Engineer: The target is the type IV secretion system putative lipoprotein virB7 from Cellvibrionaceae: MKKLFPIALAVALLAGCSKPSPLHQSMEDMGGAFNAMKDSDSIPAIKEQVALFKAGLNIAKDQPVRPEDQATFDEGIEELNILVVSIEAAVAANNLPVAKELMGKLGDARKKYHDKLGVKKK

The starting minibinder is: DEEEEILKSIIQGIEMGIAFLIQMIIQEAQQNEEANEEAQEKAEKKIIEIVEGGIKFVKKLKRRFRKRKKQSQ

In silico complex, binder last:
Amino acid sequence: MKKLFPIALAVALLAGCSKPSPLHQSMEDMGGAFNAMKDSDSIPAIKEQVALFKAGLNIAKDQPVRPEDQATFDEGIEELNILVVSIEAAVAANNLPVAKELMGKLGDARKKYHDKLGVKKK
Amino acid sequence: DEEEEILKSIIQGIEMGIAFLIQMIIQEAQQNEEANEEAQEKAEKKIIEIVEGGIKFVKKLKRRFRKRKKQSQ
Repeated sequence: MKKLFPIALAVALLAGCSKPSPLHQSMEDMGGAFNAMKDSDSIPAIKEQVALFKAGLNIAKDQPVRPEDQATFDEGIEELNILVVSIEAAVAANNLPVAKELMGKLGDARKKYHDKLGVKKK
Repeated sequence: DEEEEILKSIIQGIEMGIAFLIQMIIQEAQQNEEANEEAQEKAEKKIIEIVEGGIKFVKKLKRRFRKRKKQSQ
């Protein structure tokens, strides 16, 4: 048996029956990766964190949303995807200033679509 | 759905093209040692314009695809 089971049970009890959906969890993972890379001046660390953001984005893009939100969600996913690819290119070129500016755009886009989809209010 | 897969392939090509252009622009700016700071700022502005233009173009493409899919139902 894996030792992760007791840890997951303890977290659930402490959180008071909080139920993380795959969409919610992927959004949290993306937020954590974003905060870590915006606070870093290390290209290798940013490379690692942008990969974690990308992994969360790929999970989020496949999650169900309300039909009325689908078009906005799809556009947000694609905007974030283009920004991730652009940051990866800047990181691969070892250009910290460009990577940092694109991170600003990534943060703006994430907040914009988070607000449009009303996820924050729910 | 073959039309949806074609759209995905086109968008992936645009993304790869944006990544390639960013690499080329940075490489050109880094080769100009005498105007390094000015070349860097110009490169940053050009890259942001390309990324924002790419996002705008992909959104237009997806909206056109949704209209065509609606009309074919």

Analyst: Every structure and every effect on binding here is a computational prediction, not a measurement.

Engineer: How does binding shift, if at all, with the binder substitutions A19M and I26K?

Analyst: It is predicted to shift sharply downward. Both sit on the binder's first helix. Methionine rests against target V85 and A89, which alanine only grazes. Lysine keeps the isoleucine's contact with target A93 and hydrogen bonds to the backbone of A92, but leaves N95. A charge may suit this alanine-rich patch poorly, though either substitution could be responsible. The starting sequence remains the working design.

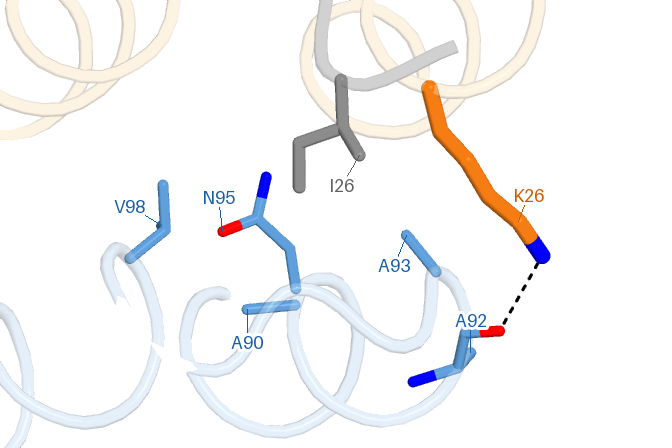
I26K is shown near target A92, A93 and N95, with the old side chain gray, the new one orange and target residues blue. Each close-up shows one of several predicted models, with close polar atoms joined by dashes; the discussion ignores those that don't recur across predictions.

Engineer: Evaluate E15Y with I26E: better binder, worse binder, or equivalent?

Analyst: A worse binder, by prediction. Binder E15, on the first helix, lies near the like-charged target E78 and hydrogen bonds to N81. Tyrosine instead meets target V85, E88 and A89. Glutamate at 26 only skims target A93, and binder I22 loses target S86 and A89. The helix seems to settle differently, giving up nonpolar contacts.

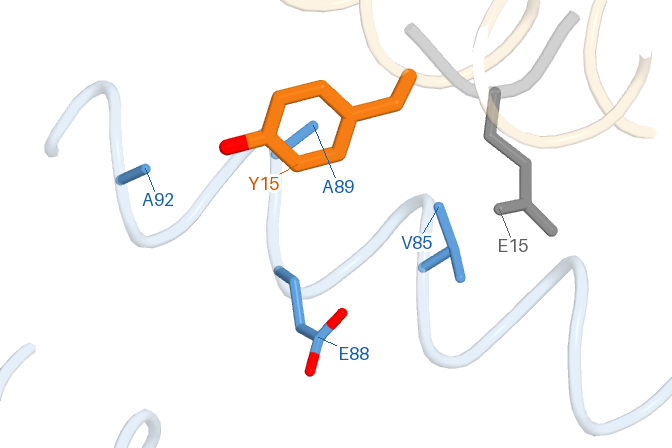
E15Y is shown with target V85, E88 and A89, the old binder overlaid on the new pose.

Engineer: Would a candidate with E15K alone lose grip on the target?

Analyst: No, its predicted grip stays about the same. Lysine replaces the repulsion from target E78 with a salt bridge, keeps the hydrogen bond to N81, and lays its carbon chain against I82 and V85. Binder K62 also pairs with target E78. These contacts look favorable and don't explain the lack of gain. The working design is unchanged.

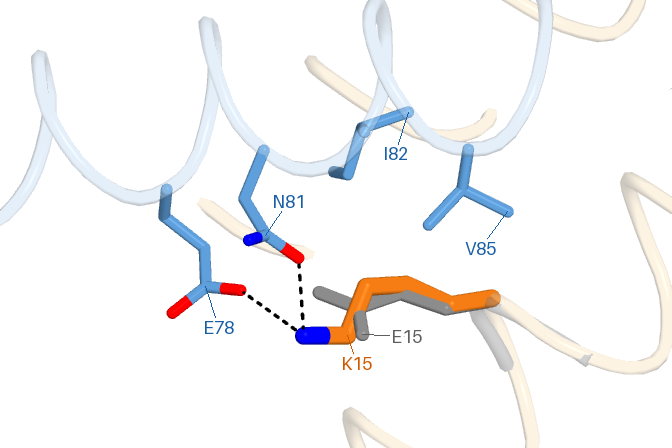
E15K is shown with target E78, N81, I82 and V85.

Engineer: Which way, if any, does I22V move binding?

Analyst: Downward, in the prediction. On the first helix, isoleucine spans target S86 and A89, while valine, one carbon shorter, reaches only A89. Binder Q23 also loses its hydrogen bond to that alanine's backbone. Small target side chains probably need a partner long enough to fill the space above them.

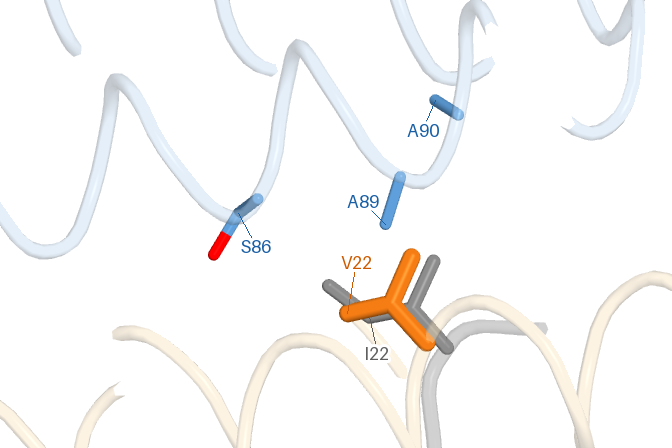
I22V is shown beside target S86, A89 and A90.

Engineer: Is the I11L candidate better, worse, or equivalent?

Analyst: Worse, as modelled. Both side chains lie against target E78 from the first helix. Elsewhere, binder E15 loses its hydrogen bond to target N81, while binder Q30 gains one to the backbone of target A93. Leucine branches farther from the backbone and may nudge the helix, but the contacts give no clear cause.

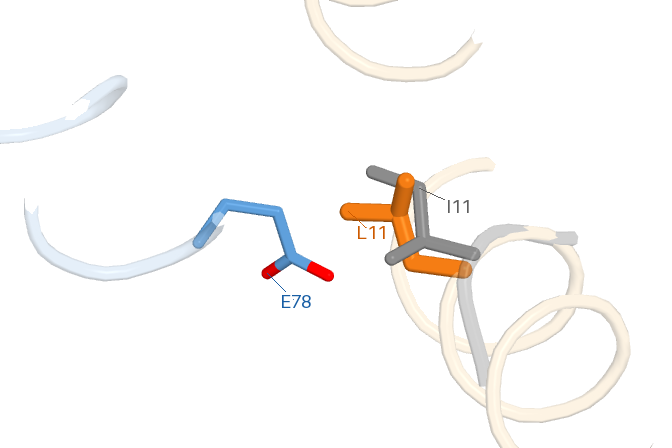
I11L is shown next to target E78.

Engineer: Would Q30N together with I47T loosen the binder's hold?

Analyst: Yes, its hold is expected to loosen. Position 30, on the first helix, is marginal with either amide, just brushing the target around A93. Position 47, on the second helix, contacts target V98 before and after, but threonine offers that nonpolar side chain less carbon surface and a hydroxyl. That is a plausible cost, although the pair doesn't isolate it.

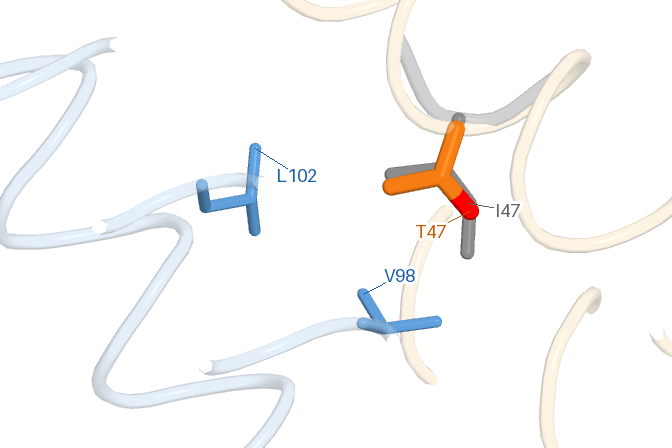
I47T is shown with target V98 and L102.

Engineer: What happens to binding with V58Y and K59R?

Analyst: Predicted binding falls steeply. On the second helix, valine sits against target E78 and I82, whereas tyrosine keeps only E78. Arginine retains the lysine's salt bridge to target E79 and hydrogen bond to Y113, but loses contact with E75. Binder R63 and R66 also lose their salt bridges to target E75, suggesting that the added bulk displaces this end of the helix.

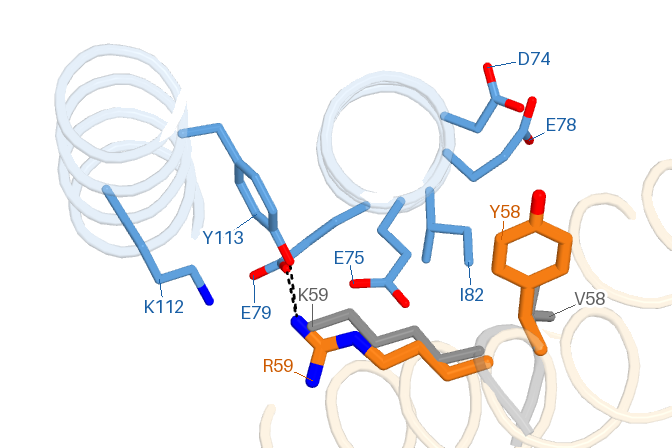
V58Y and K59R are shown with target E75, E78, E79, I82 and Y113.

Engineer: How does E15Y with I26V compare with the working design?

Analyst: It is a worse binder in the prediction. This time tyrosine hydrogen bonds to target E78 and N81 and lies along I82 and V85, while binder I11 loses target E78. Valine still touches target A93 and N95, as isoleucine does. The contacts don't readily explain the decline, and since both tyrosine candidates also alter position 26, the two effects can't be separated.

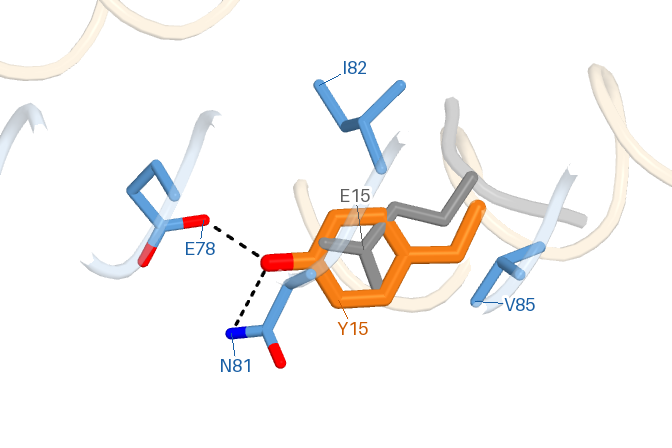
E15Y is shown among target E78, N81, I82 and V85.

Engineer: If I55V and R63L were made, would the binder lose grip?

Analyst: Yes, its modelled grip loosens greatly. On the second helix, I55 nestles against target E79, I82 and L83, and valine no longer reaches L83. Leucine at 63 gives up the arginine's salt bridge to target E75 and finds no lasting partner. Binder K59 also loses its links to target E79 and Y113. Both poorer packing and lost charge pairing may contribute.

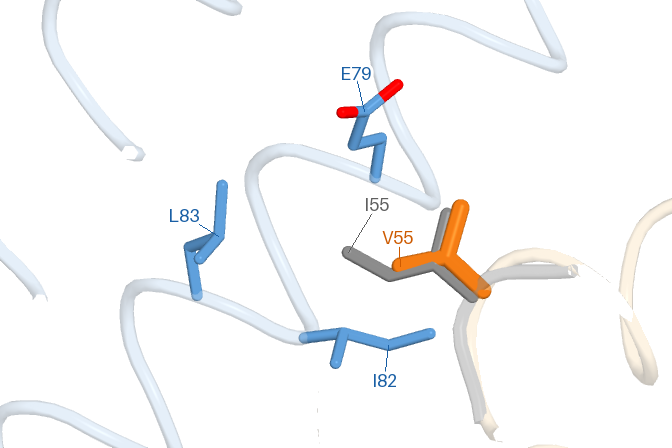
I55V is shown against target E79, I82 and L83.

Engineer: Does binding shift with K59A?

Analyst: It doesn't shift appreciably in the prediction, and the working design keeps lysine. Alanine gives up the salt bridge to target E79 and the hydrogen bond to Y113, and only grazes E75. It also removes a positive charge near target K112, while binder K62 gains a hydrogen bond to the backbone of target D74. These changes may cancel, or the lysine's polar contacts may be worth little.

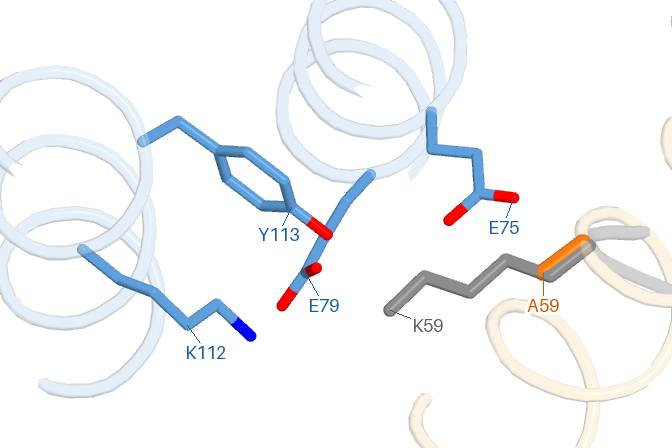
K59A is shown with target E75, E79, K112 and Y113.

Engineer: Evaluate I47L: better, worse, or equivalent?

Analyst: A far worse binder, as computed. Isoleucine leans on target V98, but leucine makes no consistent contact with the target. New contacts elsewhere, including binder V51 with target S86, don't compensate. The two side chains are the same size and similarly hydrophobic, so shape probably matters here, with isoleucine's branching placing carbon where the target's valine can meet it.

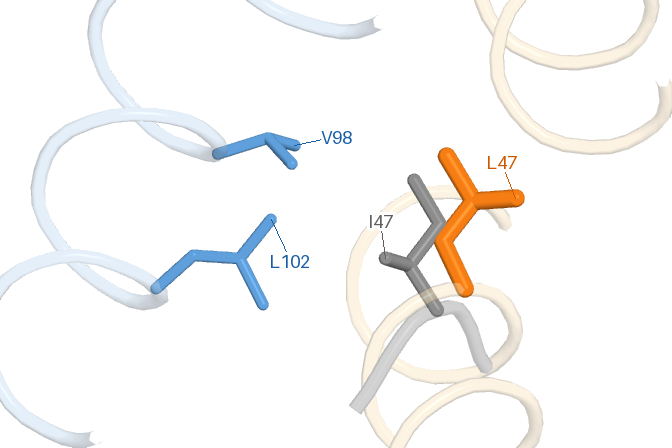
I47L is shown near target V98 and L102.

Engineer: Would a candidate carrying I26N and R63K hold the target less tightly?

Analyst: Yes, much less tightly, the prediction says. Asparagine stays against target A93 and hydrogen bonds to its backbone and to N95, where isoleucine offers nonpolar contact. Lysine keeps the charge at 63 but loses the salt bridge to target E75. The new hydrogen bonds may not repay the cost of shedding water, and lysine may lack arginine's reach. Either could drive the result.

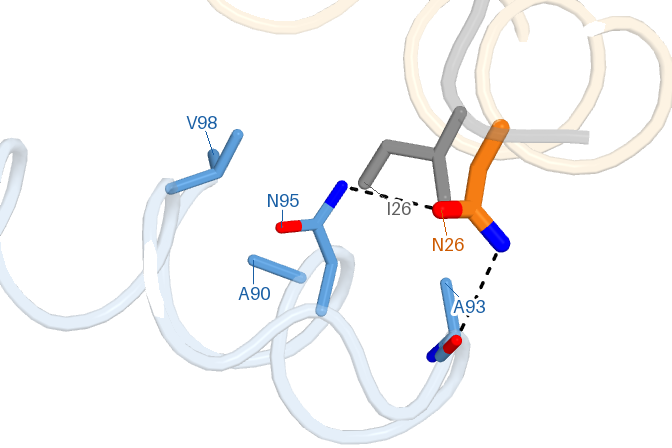
I26N is shown with target A90, A93, N95 and V98.

Engineer: How does binding respond, if at all, to Q23I?

Analyst: It is predicted to shift upward, and this candidate becomes the working design. On the first helix, glutamine hydrogen bonds to the backbone of target A89. Isoleucine makes nonpolar contact with the same alanine, and nothing else is notably gained or lost. A helical backbone already has hydrogen bond partners, so covering the alanine's methyl group is probably worth more than adding another.

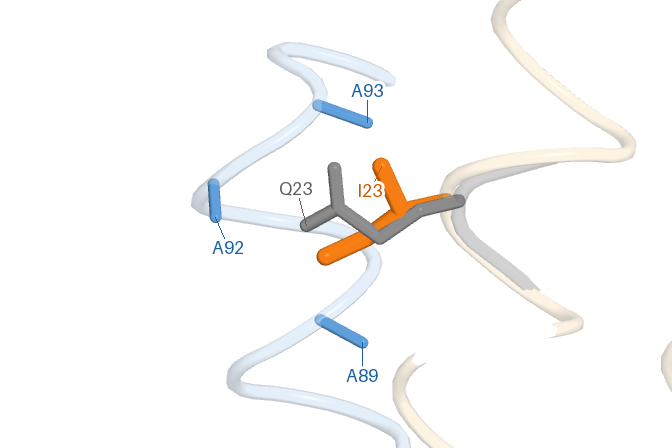
Q23I is shown beside target A89, A92 and A93.

Engineer: On that working design, are I22Y and I48K better, worse, or equivalent?

Analyst: Far worse, by prediction. Beforehand, binder I22 meets target S86 and A89, and binder I48, on the second helix, meets target E101 and L102. The candidate can't be placed reliably on the target, so its new contacts are unknown. A large ring might crowd the first site, and a charge might be unwelcome beside the target's leucine, but both ideas are conjecture.

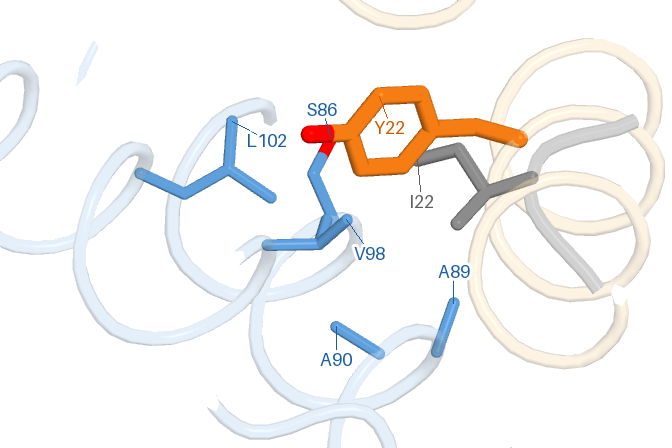
I22Y is shown near target S86, A89, A90, V98 and L102, with the candidate overlaid on the earlier design's pose.

Engineer: Would E15K with E44I cost the binder any grip?

Analyst: No, its predicted grip tightens, and both join Q23I in the working design. Lysine again turns repulsion from target E78 into a salt bridge, keeps N81 and I82, and adds V85. On the second helix, E44 sits near the like-charged target E101, whereas isoleucine rests against both that glutamate and P97. Binder Q40 also gains target P97, and binder K62 pairs with target E78. E15K alone is neutral on the starting design, which points toward E44I, but the gain could depend on the combination, including I23.

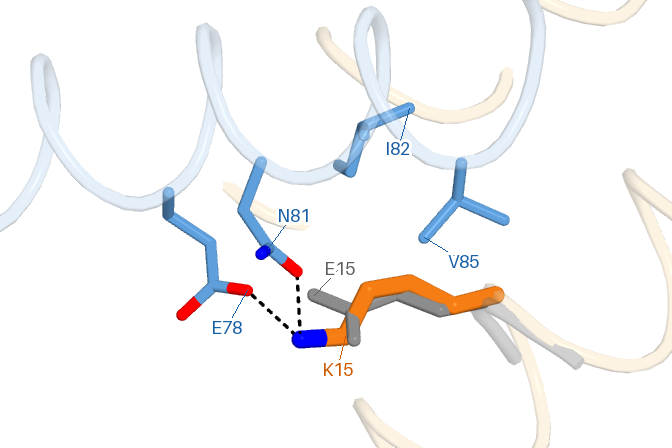
E15K is shown alongside target E78, N81, I82 and V85.

Engineer: Is there any shift in binding with E52D?

Analyst: Essentially none is predicted, so the working design keeps glutamate. Either acid forms a salt bridge from the second helix to target K105, although with aspartate, binder I48 slips away from target L102. The charge pair appears to tolerate a shorter side chain, perhaps because the target's lysine is flexible.

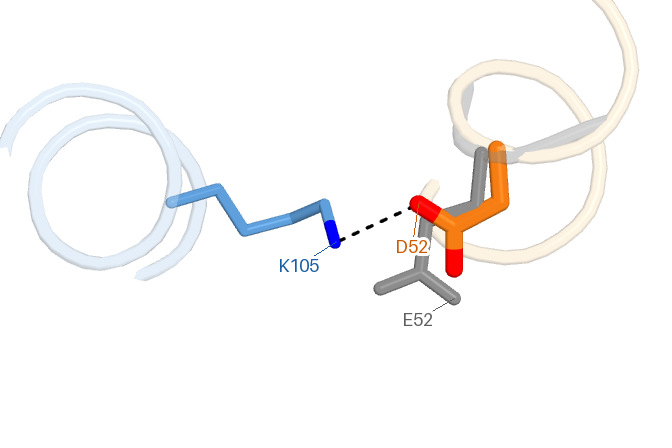
E52D is shown with target K105.

Engineer: Does I48V make a better, worse, or equivalent binder?

Analyst: An equivalent one, as modelled, and it isn't carried forward. Valine keeps the isoleucine's contacts with target E101 and K105 but loses L102. The E52D candidate also loses that contact with little effect, so it seems dispensable, possibly because binder V51 also covers that leucine.

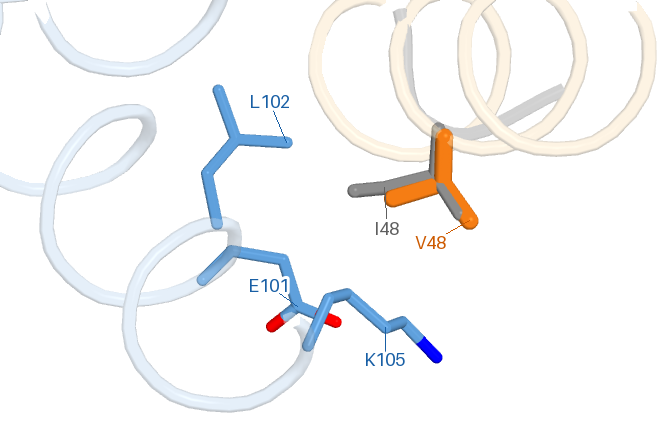
I48V is shown with target E101, L102 and K105.

Engineer: Which design comes out best overall?

Analyst: The one carrying E15K, Q23I and E44I. It is predicted to bind far better than the start, with a confidently modelled interface. Its sequence is: DEEEEILKSIIQGIKMGIAFLIIMIIQEAQQNEEANEEAQEKAIKKIIEIVEGGIKFVKKLKRRFRKRKKQSQ

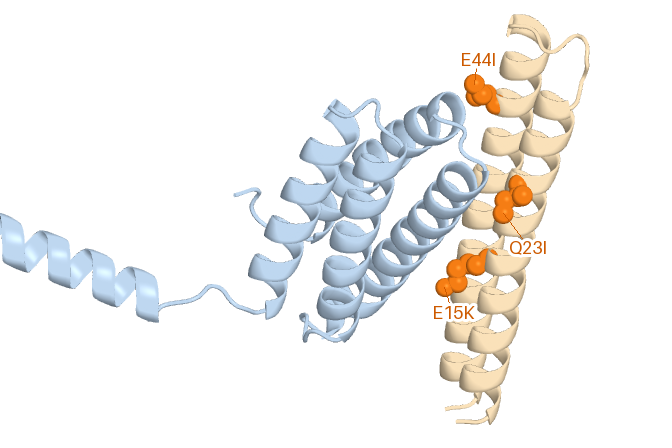
The whole final complex is shown with the target pale blue, the binder pale orange, and the E15K, Q23I and E44I side chains as orange spheres.

Engineer: What does this target want from a binder?

Analyst: The predictions favor a closely fitted aliphatic face across both binder helices. The clearest cases are isoleucine at 22 and 23, over target A89, and at 47, against target V98. Isoleucine also beats leucine at 11. Binder I26 near target A93, I44 against target P97 and E101, and I55 and V58 around target I82 extend that face, though their evidence comes from paired substitutions.

Beside it, they favor positive side chains facing the target's acidic stretch, with binder K15 and K62 at target E78, and binder R63 and R66 at target E75. Not every salt bridge adds predicted strength, since binder position 59 accepts alanine. Position 52 works with either acid, and 48 tolerates valine.

The predictions argue against shortening binder I22 or treating leucine as interchangeable with isoleucine. More tentatively, they disfavor polar or charged residues at 26, threonine at 47, lysine at 48, tyrosine at 15, 22 or 58, and trimming I55 or replacing R63.